Researcher: The target is the gliding motility-associated lipoprotein GldH from Phaeodactylibacter: MHFCFSWFRSGMLIVLLTTGLLSFSSCGPNYIFNTEKEIPETGWAYDEPVSFSFEVEDTTKIYNLWLEVGHTSSYSNQNLYTRIQTIFPDGNELSEVVSLELADKGGQWLGACSGQECALKVPLQTGTYFNQIGEYTLEMEQYTRRDSLKEVRNLRFMVEDTGIRR

The starting binder is a nanobody: QLQLVESGGGLVQPGGSLRLSCEASGFTFSGIAVYWYRQAPGKQRELVAFIDSRGYTDYADSVKGRFTISRDNAKNTVYLQMNSLRPEDTAIYYCAKYYGFIGHPEQYWGKGTPVTVSS

Here is the predicted structure of the unmutated complex.
Amino acid sequence: MHFCFSWFRSGMLIVLLTTGLLSFSSCGPNYIFNTEKEIPETGWAYDEPVSFSFEVEDTTKIYNLWLEVGHTSSYSNQNLYTRIQTIFPDGNELSEVVSLELADKGGQWLGACSGQECALKVPLQTGTYFNQIGEYTLEMEQYTRRDSLKEVRNLRFMVEDTGIRR
Amino acid sequence: QLQLVESGGGLVQPGGSLRLSCEASGFTFSGIAVYWYRQAPGKQRELVAFIDSRGYTDYADSVKGRFTISRDNAKNTVYLQMNSLRPEDTAIYYCAKYYGFIGHPEQYWGKGTPVTVSS
């Protein structure tokens, strides 16, 4: 739920202090995890996965899981194959190769580009919940046939608390 | 928006063939298992065929040898080639996939494509 400043700015007296406080209310997603990892200028090596670890404390909450991919406009394909391994709190593992769509069928970047740098936020899994309390670890490896992938600049993984319970 | 769209259904005579397609959008298609189900009028939905991320396939006994499931990851599409069709193959055909490998997985369904096999 996003509540913004709009109800807050028009009364200027003692009501203004109340309005002013409300005008500073936080807007936007409630992230319990929001971490970016930079890819070295030498590139994302096939044997150097990017790792994220996050804690889940409540199995009744509904979350959205996001990945933001920072890439250059020189990236040569519409998609980026990525192997994602999840290590669950009990030590069990699940691994999937996913295709992250960076461009549409016409070759236009789906992300926001400024100069040669583009960023695309993709849903990995939305409206989900976790069955276990504890630490989850995601390991992401580029799953192209290249030794090192230089066109990917950063990855950001985000866990959004939707405010909904199951 | 996560979507599965089936197509290719229709009316066909016994012994004929149809090729169904399941196109995925808003999903990361490659690396995920895809299922074909069917539901005849008044019956429970039943599994017809399955293809996993490595390309392994399995089939219900009732269609084994007549149906072939395949995938084209470049098009985010899974196909069901149905040969030697019989009246008992008449049903609405659905594709489904599980999506989720970090949190609890959810099963997604298409709206279905009807297949009628009759004289």

Where is the site?

Modeller: Mostly on target strands, including nonpolar Leu65, Ile84 and Leu124, acidic Glu96 and polar Gln125. Target loops add Tyr129 through Asn131, Tyr143 and Arg145. Numbering is sequential along each chain, with no antibody scheme. Every structure and outcome here is predicted rather than measured.

Researcher: The first candidate changes the binder's Arg54 to Gly, Tyr56 to Leu, Gly103 to Thr and His104 to Met. How does it fare?

Modeller: It outperforms the start in silico and is carried forward. A defined pose appears where there was none. In CDR3, Thr103 hydrogen-bonds to target Gln125, Thr128 and the Tyr129 backbone, while Met104 rests against target Tyr129 and Asn131. In CDR2, Leu56 meets target Tyr143 and Gly54 grazes target Tyr81.

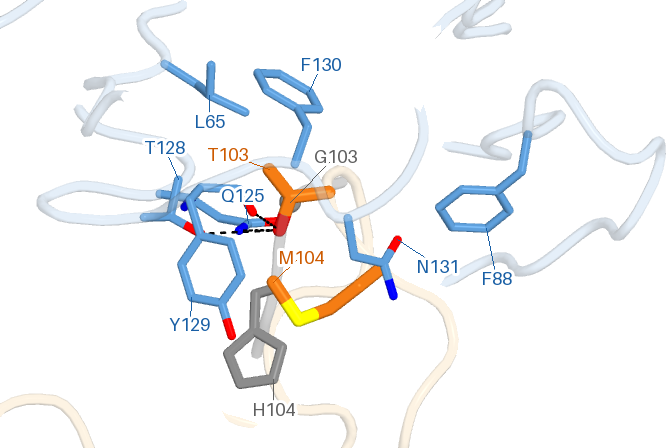
Gly103 to Thr and His104 to Met near target Gln125, Thr128 and Tyr129, with old side chains gray, new ones orange and target residues blue. Dashes in these pictures mark polar contacts in a single prediction; some don't hold up in repeat predictions, and the text doesn't count them.

Researcher: What about Asp52 to Met, Leu56 to Phe and Tyr98 to Lys?

Modeller: That ranks worse, with no reliable placement. The replaced residues lay against target Val97, Tyr143 and Leu94 respectively. Larger CDR2 side chains may crowd that surface.

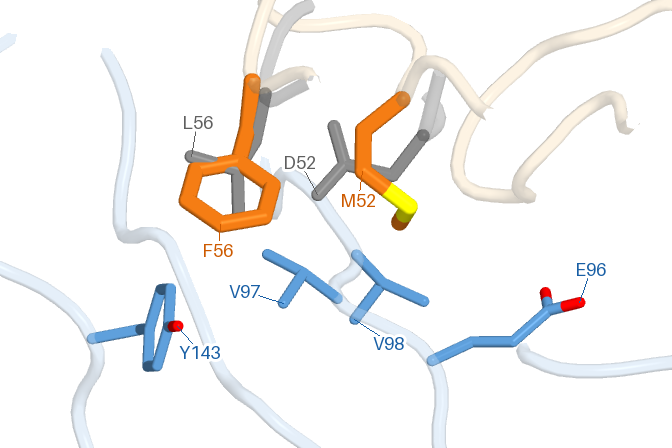
Asp52 to Met and Leu56 to Phe, overlaid on the earlier pose, near target Val97 and Tyr143.

Researcher: And Asp52 to Ala, Leu56 to Asn, Tyr98 to Pro and Met104 to Asn?

Modeller: It ranks about level and is not kept. Ala52 loses target Val97 and Asn56 only brushes target Tyr143, but Pro98 retains target Leu94. Asn104 adds hydrogen bonds to target Tyr129 and Asn131, perhaps offsetting the lost packing.

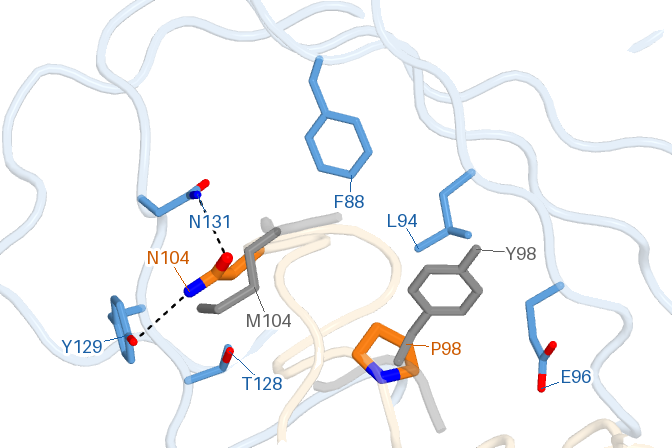
Met104 to Asn and Tyr98 to Pro near target Leu94, Tyr129 and Asn131.

Researcher: Ile32 to Gly, Gly54 to Arg, Thr103 to Ala and Met104 to Asn?

Modeller: Again about level, so nothing carries over. Ala103 loses the hydroxyl and its hydrogen bond to target Thr128, while Asn104 gains one to target Tyr129. Arg54 adds packing on target Tyr81, Val97 and Tyr143 but approaches the like-charged Arg145. Gains and losses may cancel.

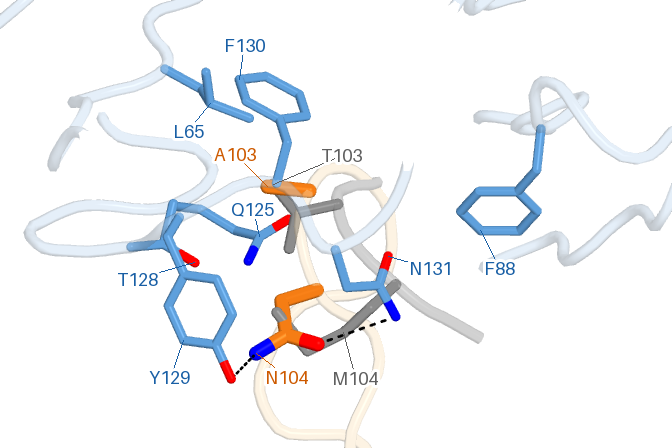
Thr103 to Ala and Met104 to Asn near target Thr128, Tyr129 and Asn131.

Researcher: How about Ala33 to Leu, Thr103 to Gly and Pro105 to Ala?

Modeller: It ranks far worse, and the pose becomes uncertain. Ala33, in CDR1, sat against target Glu96, and Pro105 against target Phe88. Removing both threonine's side chain and proline's rigid ring plausibly loosens CDR3.

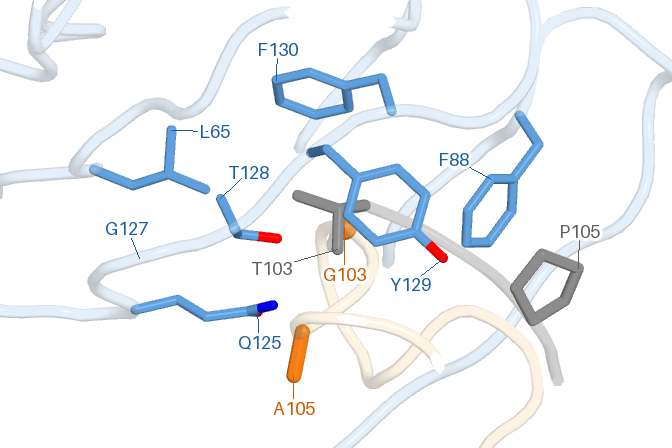
Thr103 to Gly and Pro105 to Ala near target Phe88 and Thr128.

Researcher: Gly54 to Ala, Leu56 to Ile, Tyr98 to Phe and Gly100 to Pro?

Modeller: This underperforms in silico, without a dependable pose. Isoleucine branches nearer the backbone than leucine and may fit target Tyr143 less well. Proline could also distort CDR3 beside target Gln125.

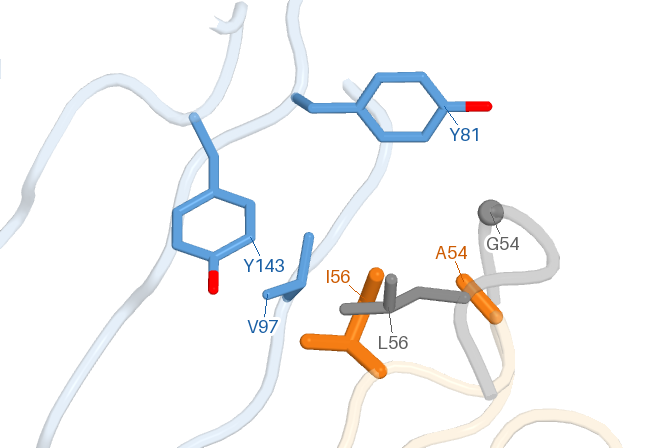
Leu56 to Ile and Gly54 to Ala near target Tyr81 and Tyr143.

Researcher: Asp52 to Ala with Tyr98 to Val?

Modeller: The pair ranks better and gives the best design so far. Both smaller residues touch the target only lightly, but binder Phe50 now packs against target Val97 and Tyr143, and the Leu56 backbone hydrogen-bonds to target Tyr81. Shedding bulk and a charge may let CDR2 settle, although binder Ser53 and Thr103 each lose a hydrogen bond.

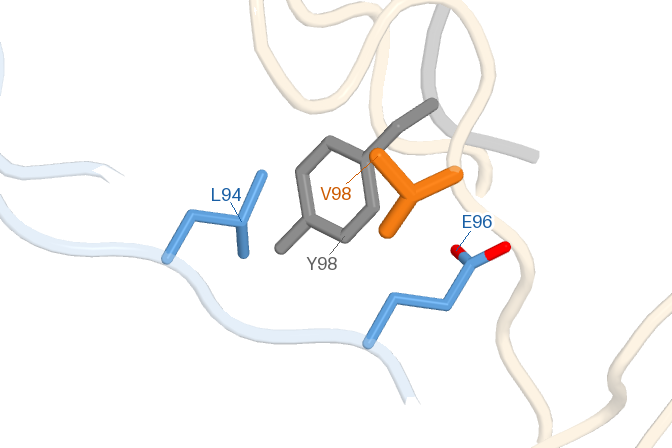
Tyr98 to Val near target Leu94 and Glu96.

Researcher: What of Gly55 to Gln, Leu56 to Ile, Asp58 to Asn and Gly100 to Ala?

Modeller: It ranks far worse and cannot be placed reliably. Asp58 formed a salt bridge with target Arg145 and a hydrogen bond to target Tyr143. Neutral asparagine cannot keep that charge pairing, which is one possible cause.

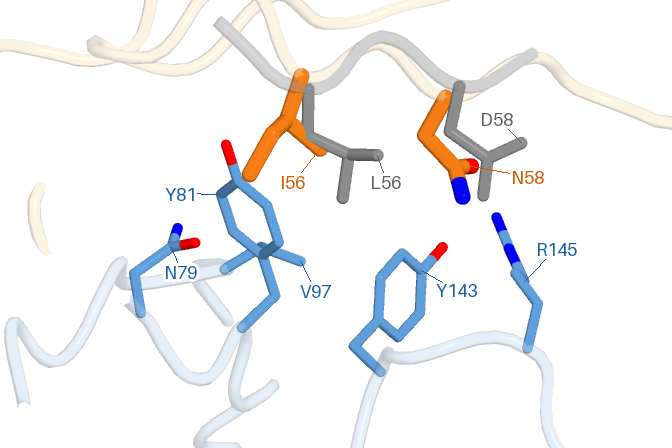
Leu56 to Ile and Asp58 to Asn, overlaid on the earlier pose, near target Tyr81, Tyr143 and Arg145.

Researcher: Leu56 to Val, Asp58 to Asn, Gly100 to Leu and Ile102 to Val?

Modeller: That underperforms heavily in silico, with no settled pose. Asp58's charge goes again. Ile102 also nestled among target Leu65, Leu124 and Leu138, a hydrophobic patch that shorter valine may fill less well.

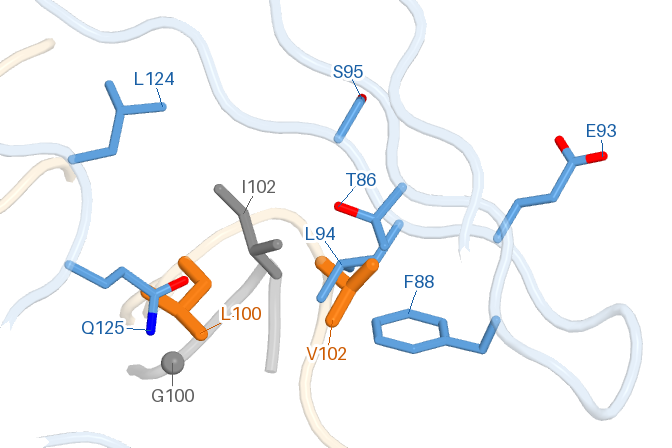
Ile102 to Val and Gly100 to Leu, overlaid on the earlier pose, near target Leu124 and Gln125.

Researcher: Phe101 to Glu with Ile102 to Gly?

Modeller: The ranking is far worse, and the pose is unresolved. Phe101 lay against target Ile84, Glu96 and Val98. The pair strips hydrophobic bulk from CDR3, and the new glutamate may repel target Glu96.

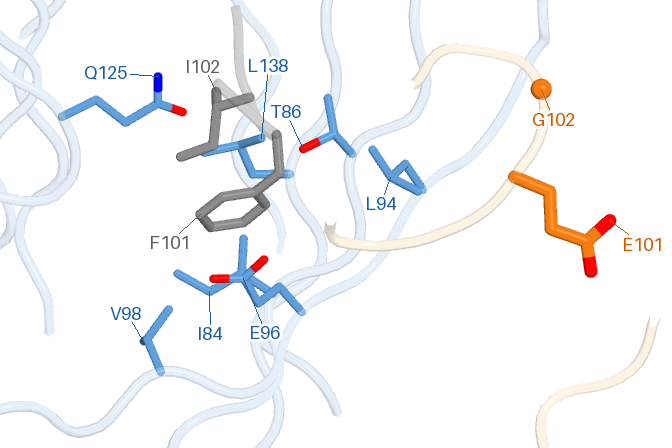
Ile102 to Gly and Phe101 to Glu, overlaid on the earlier pose, near target Ile84, Glu96 and Leu138.

Researcher: Tyr35 to His, Gly100 to Asn and Met104 to Ser?

Modeller: This ranks far better, and all three substitutions are kept. Ser104 preserves the packing on target Tyr129 and Asn131 and adds a hydrogen bond to the Tyr129 backbone, which binder Thr103 also regains. A small hydroxyl side chain seems to suit this loop. His35 and Asn100 make only glancing contacts, though their contributions cannot be separated.

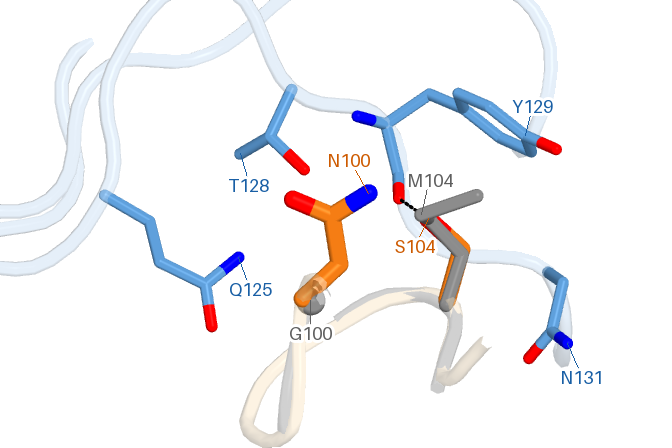
Met104 to Ser and Gly100 to Asn near target Gln125, Tyr129 and Asn131.

Researcher: How do Asp58 to Arg and Phe101 to Thr do?

Modeller: They rank far worse than the best design so far, leaving no trustworthy pose. Arginine would face target Arg145 with a like charge, and threonine probably cannot cover target Ile84 and Val98 as the ring did.

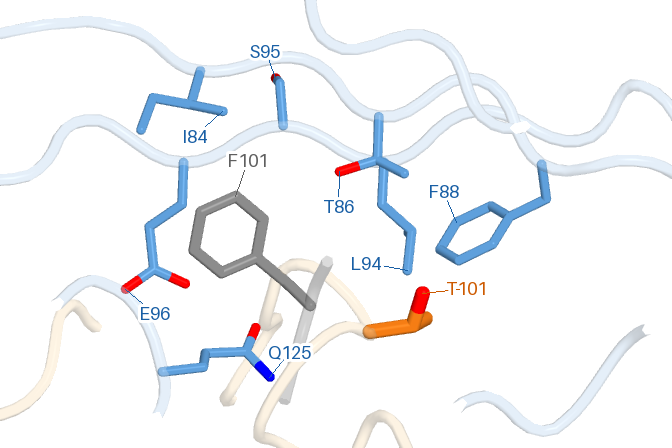
Phe101 to Thr, overlaid on the earlier pose, near target Ile84, Thr86 and Glu96.

Researcher: Gly54 to Tyr, Leu56 to Val, Asp58 to Leu and Ser104 to Trp?

Modeller: It underperforms severely in silico, and its placement is unclear. Leucine cannot form the salt bridge to target Arg145, and large rings may disturb the hydrogen bonds that Gly54 and Ser104 made with target Tyr81 and Tyr129.

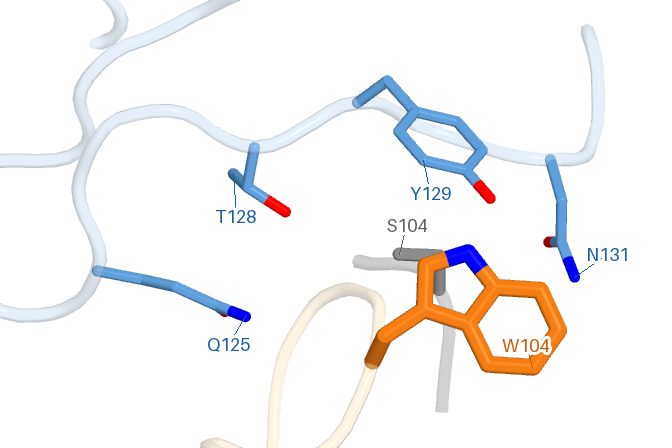
Ser104 to Trp near target Tyr129 and Asn131.

Researcher: Leu56 to Phe with Thr103 to Gly?

Modeller: That ranks far worse, with no convincing pose. Leu56 fitted against target Tyr81 and Tyr143, while Thr103 hydrogen-bonded to target Gln125, Thr128, Tyr129 and Asn131. The pair may disrupt both patches at once.

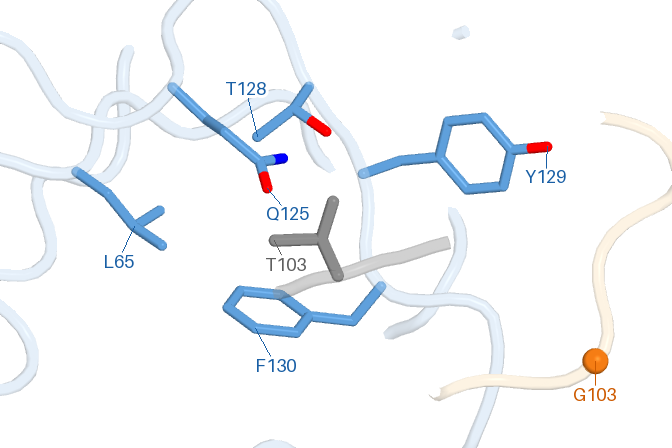
Thr103 to Gly, overlaid on the earlier pose, near target Gln125, Thr128 and Tyr129.

Researcher: And Leu56 to Ile, binder Val98 to Tyr, Phe101 to Leu and Ser104 to Asp?

Modeller: The candidate ranks far worse, and its pose shifts. Leu101 keeps much of phenylalanine's contact, but Ile56 leaves target Tyr81 and Tyr143, and Asp104 loses the hydrogen bond to target Tyr129. New contacts with target Glu96 apparently do not compensate.

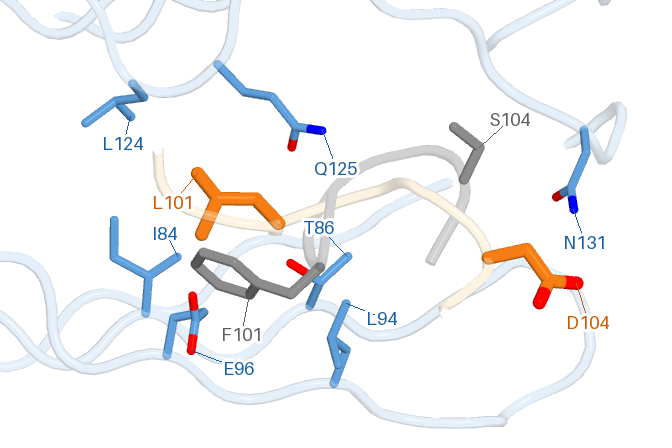
Phe101 to Leu and Ser104 to Asp near target Ile84, Glu96 and Asn131.

Researcher: Gly55 to Tyr, Lys97 to Phe, Thr103 to Val and Gln107 to Arg?

Modeller: It ranks far worse, despite retaining a pose. Phe97 gives up lysine's salt bridge with target Glu96. Valine resembles threonine in shape and still packs against target Phe130, but lacks the hydroxyl, and that position's hydrogen bonds vanish. These polar losses probably contribute.

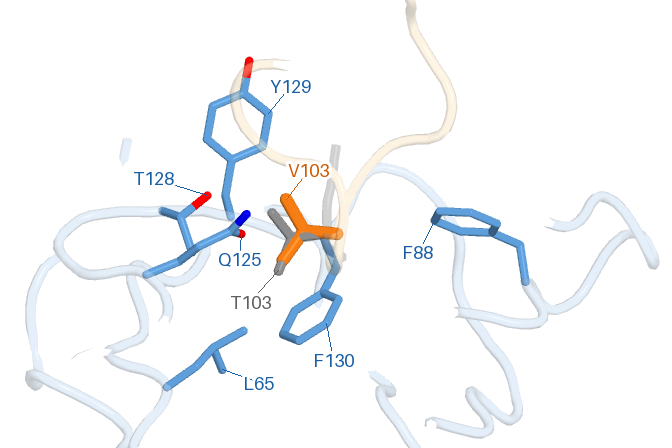
Thr103 to Val near target Thr128, Tyr129 and Phe130.

Researcher: Phe50 to Lys, Thr57 to Tyr, Asn100 to Arg and Thr103 to Val?

Modeller: In silico it underperforms by a wide margin, with no clear pose. Besides removing Thr103's hydroxyl, it puts a charge where Phe50 covered target Val97 and Tyr143, a likely mismatch.

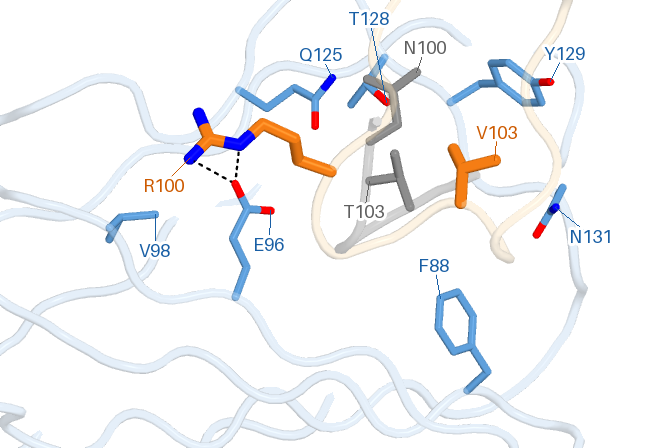
Thr103 to Val and Asn100 to Arg near target Glu96, Gln125 and Thr128.

Researcher: Leu56 to Trp, Ile102 to Gln, Ser104 to Phe and Gln107 to Met?

Modeller: This ranks far worse and lacks a reliable pose. Polar glutamine probably suits the target's leucine patch poorly, and the new rings may crowd target Tyr143 and Tyr129.

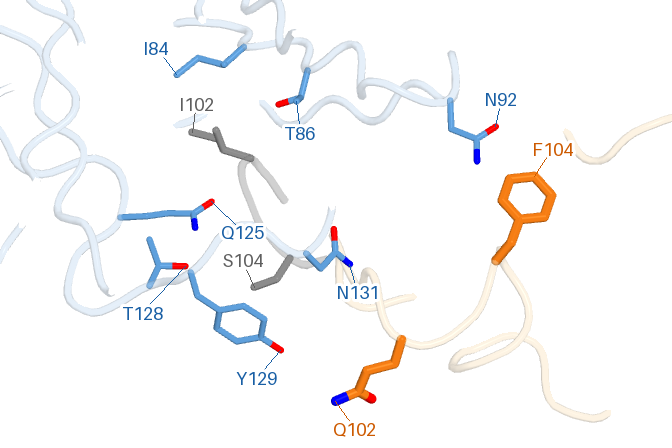
Ile102 to Gln and Ser104 to Phe, overlaid on the earlier pose, near target Gln125, Tyr129 and Asn131.

Researcher: Which design ranks best overall?

Modeller: The one carrying His35, Ala52, Gly54, Leu56, Val98, Asn100, Thr103 and Ser104. It ranks far better than the start and has a confidently predicted interface: QLQLVESGGGLVQPGGSLRLSCEASGFTFSGIAVHWYRQAPGKQRELVAFIASGGLTDYADSVKGRFTISRDNAKNTVYLQMNSLRPEDTAIYYCAKVYNFITSPEQYWGKGTPVTVSS

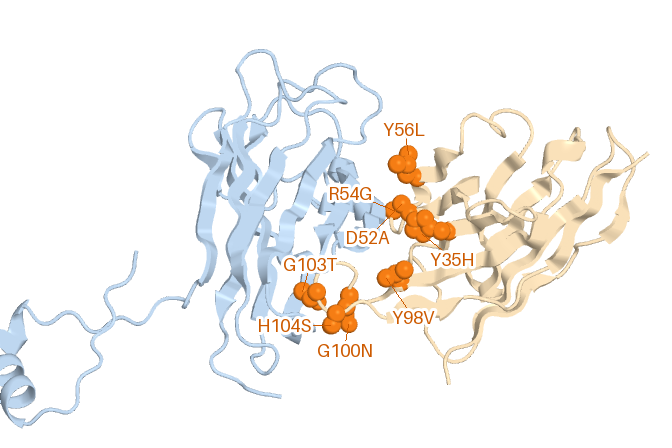
The final complex, with the target pale blue, the binder pale orange and side chains that differ from the start as orange spheres.

Researcher: What does this target want from a binder?

Modeller: The predictions favor a CDR3 with hydrophobic side chains followed by small hydroxyl-bearing ones. Phe101 covers target Ile84 and Val98, Ile102 meets the leucine patch, and Thr103 and Ser104 hydrogen-bond around target Tyr129. Pro105 then rests on target Phe88 and Leu94. In CDR2 they favor nonpolar Phe50, Ala52 and Leu56 against target Tyr81, Val97 and Tyr143. Opposite charges complete the interface: binder Asp58 with target Arg145, and binder Lys97 with target Glu96.

Because the substitutions come in groups, each preference is an inference. The predictions disfavor candidates that remove those charges, shrink or add polarity to binder positions 101 and 102, put glycine or valine at 103, place aromatic or beta-branched residues at 56, or put a large ring or aspartate at 104.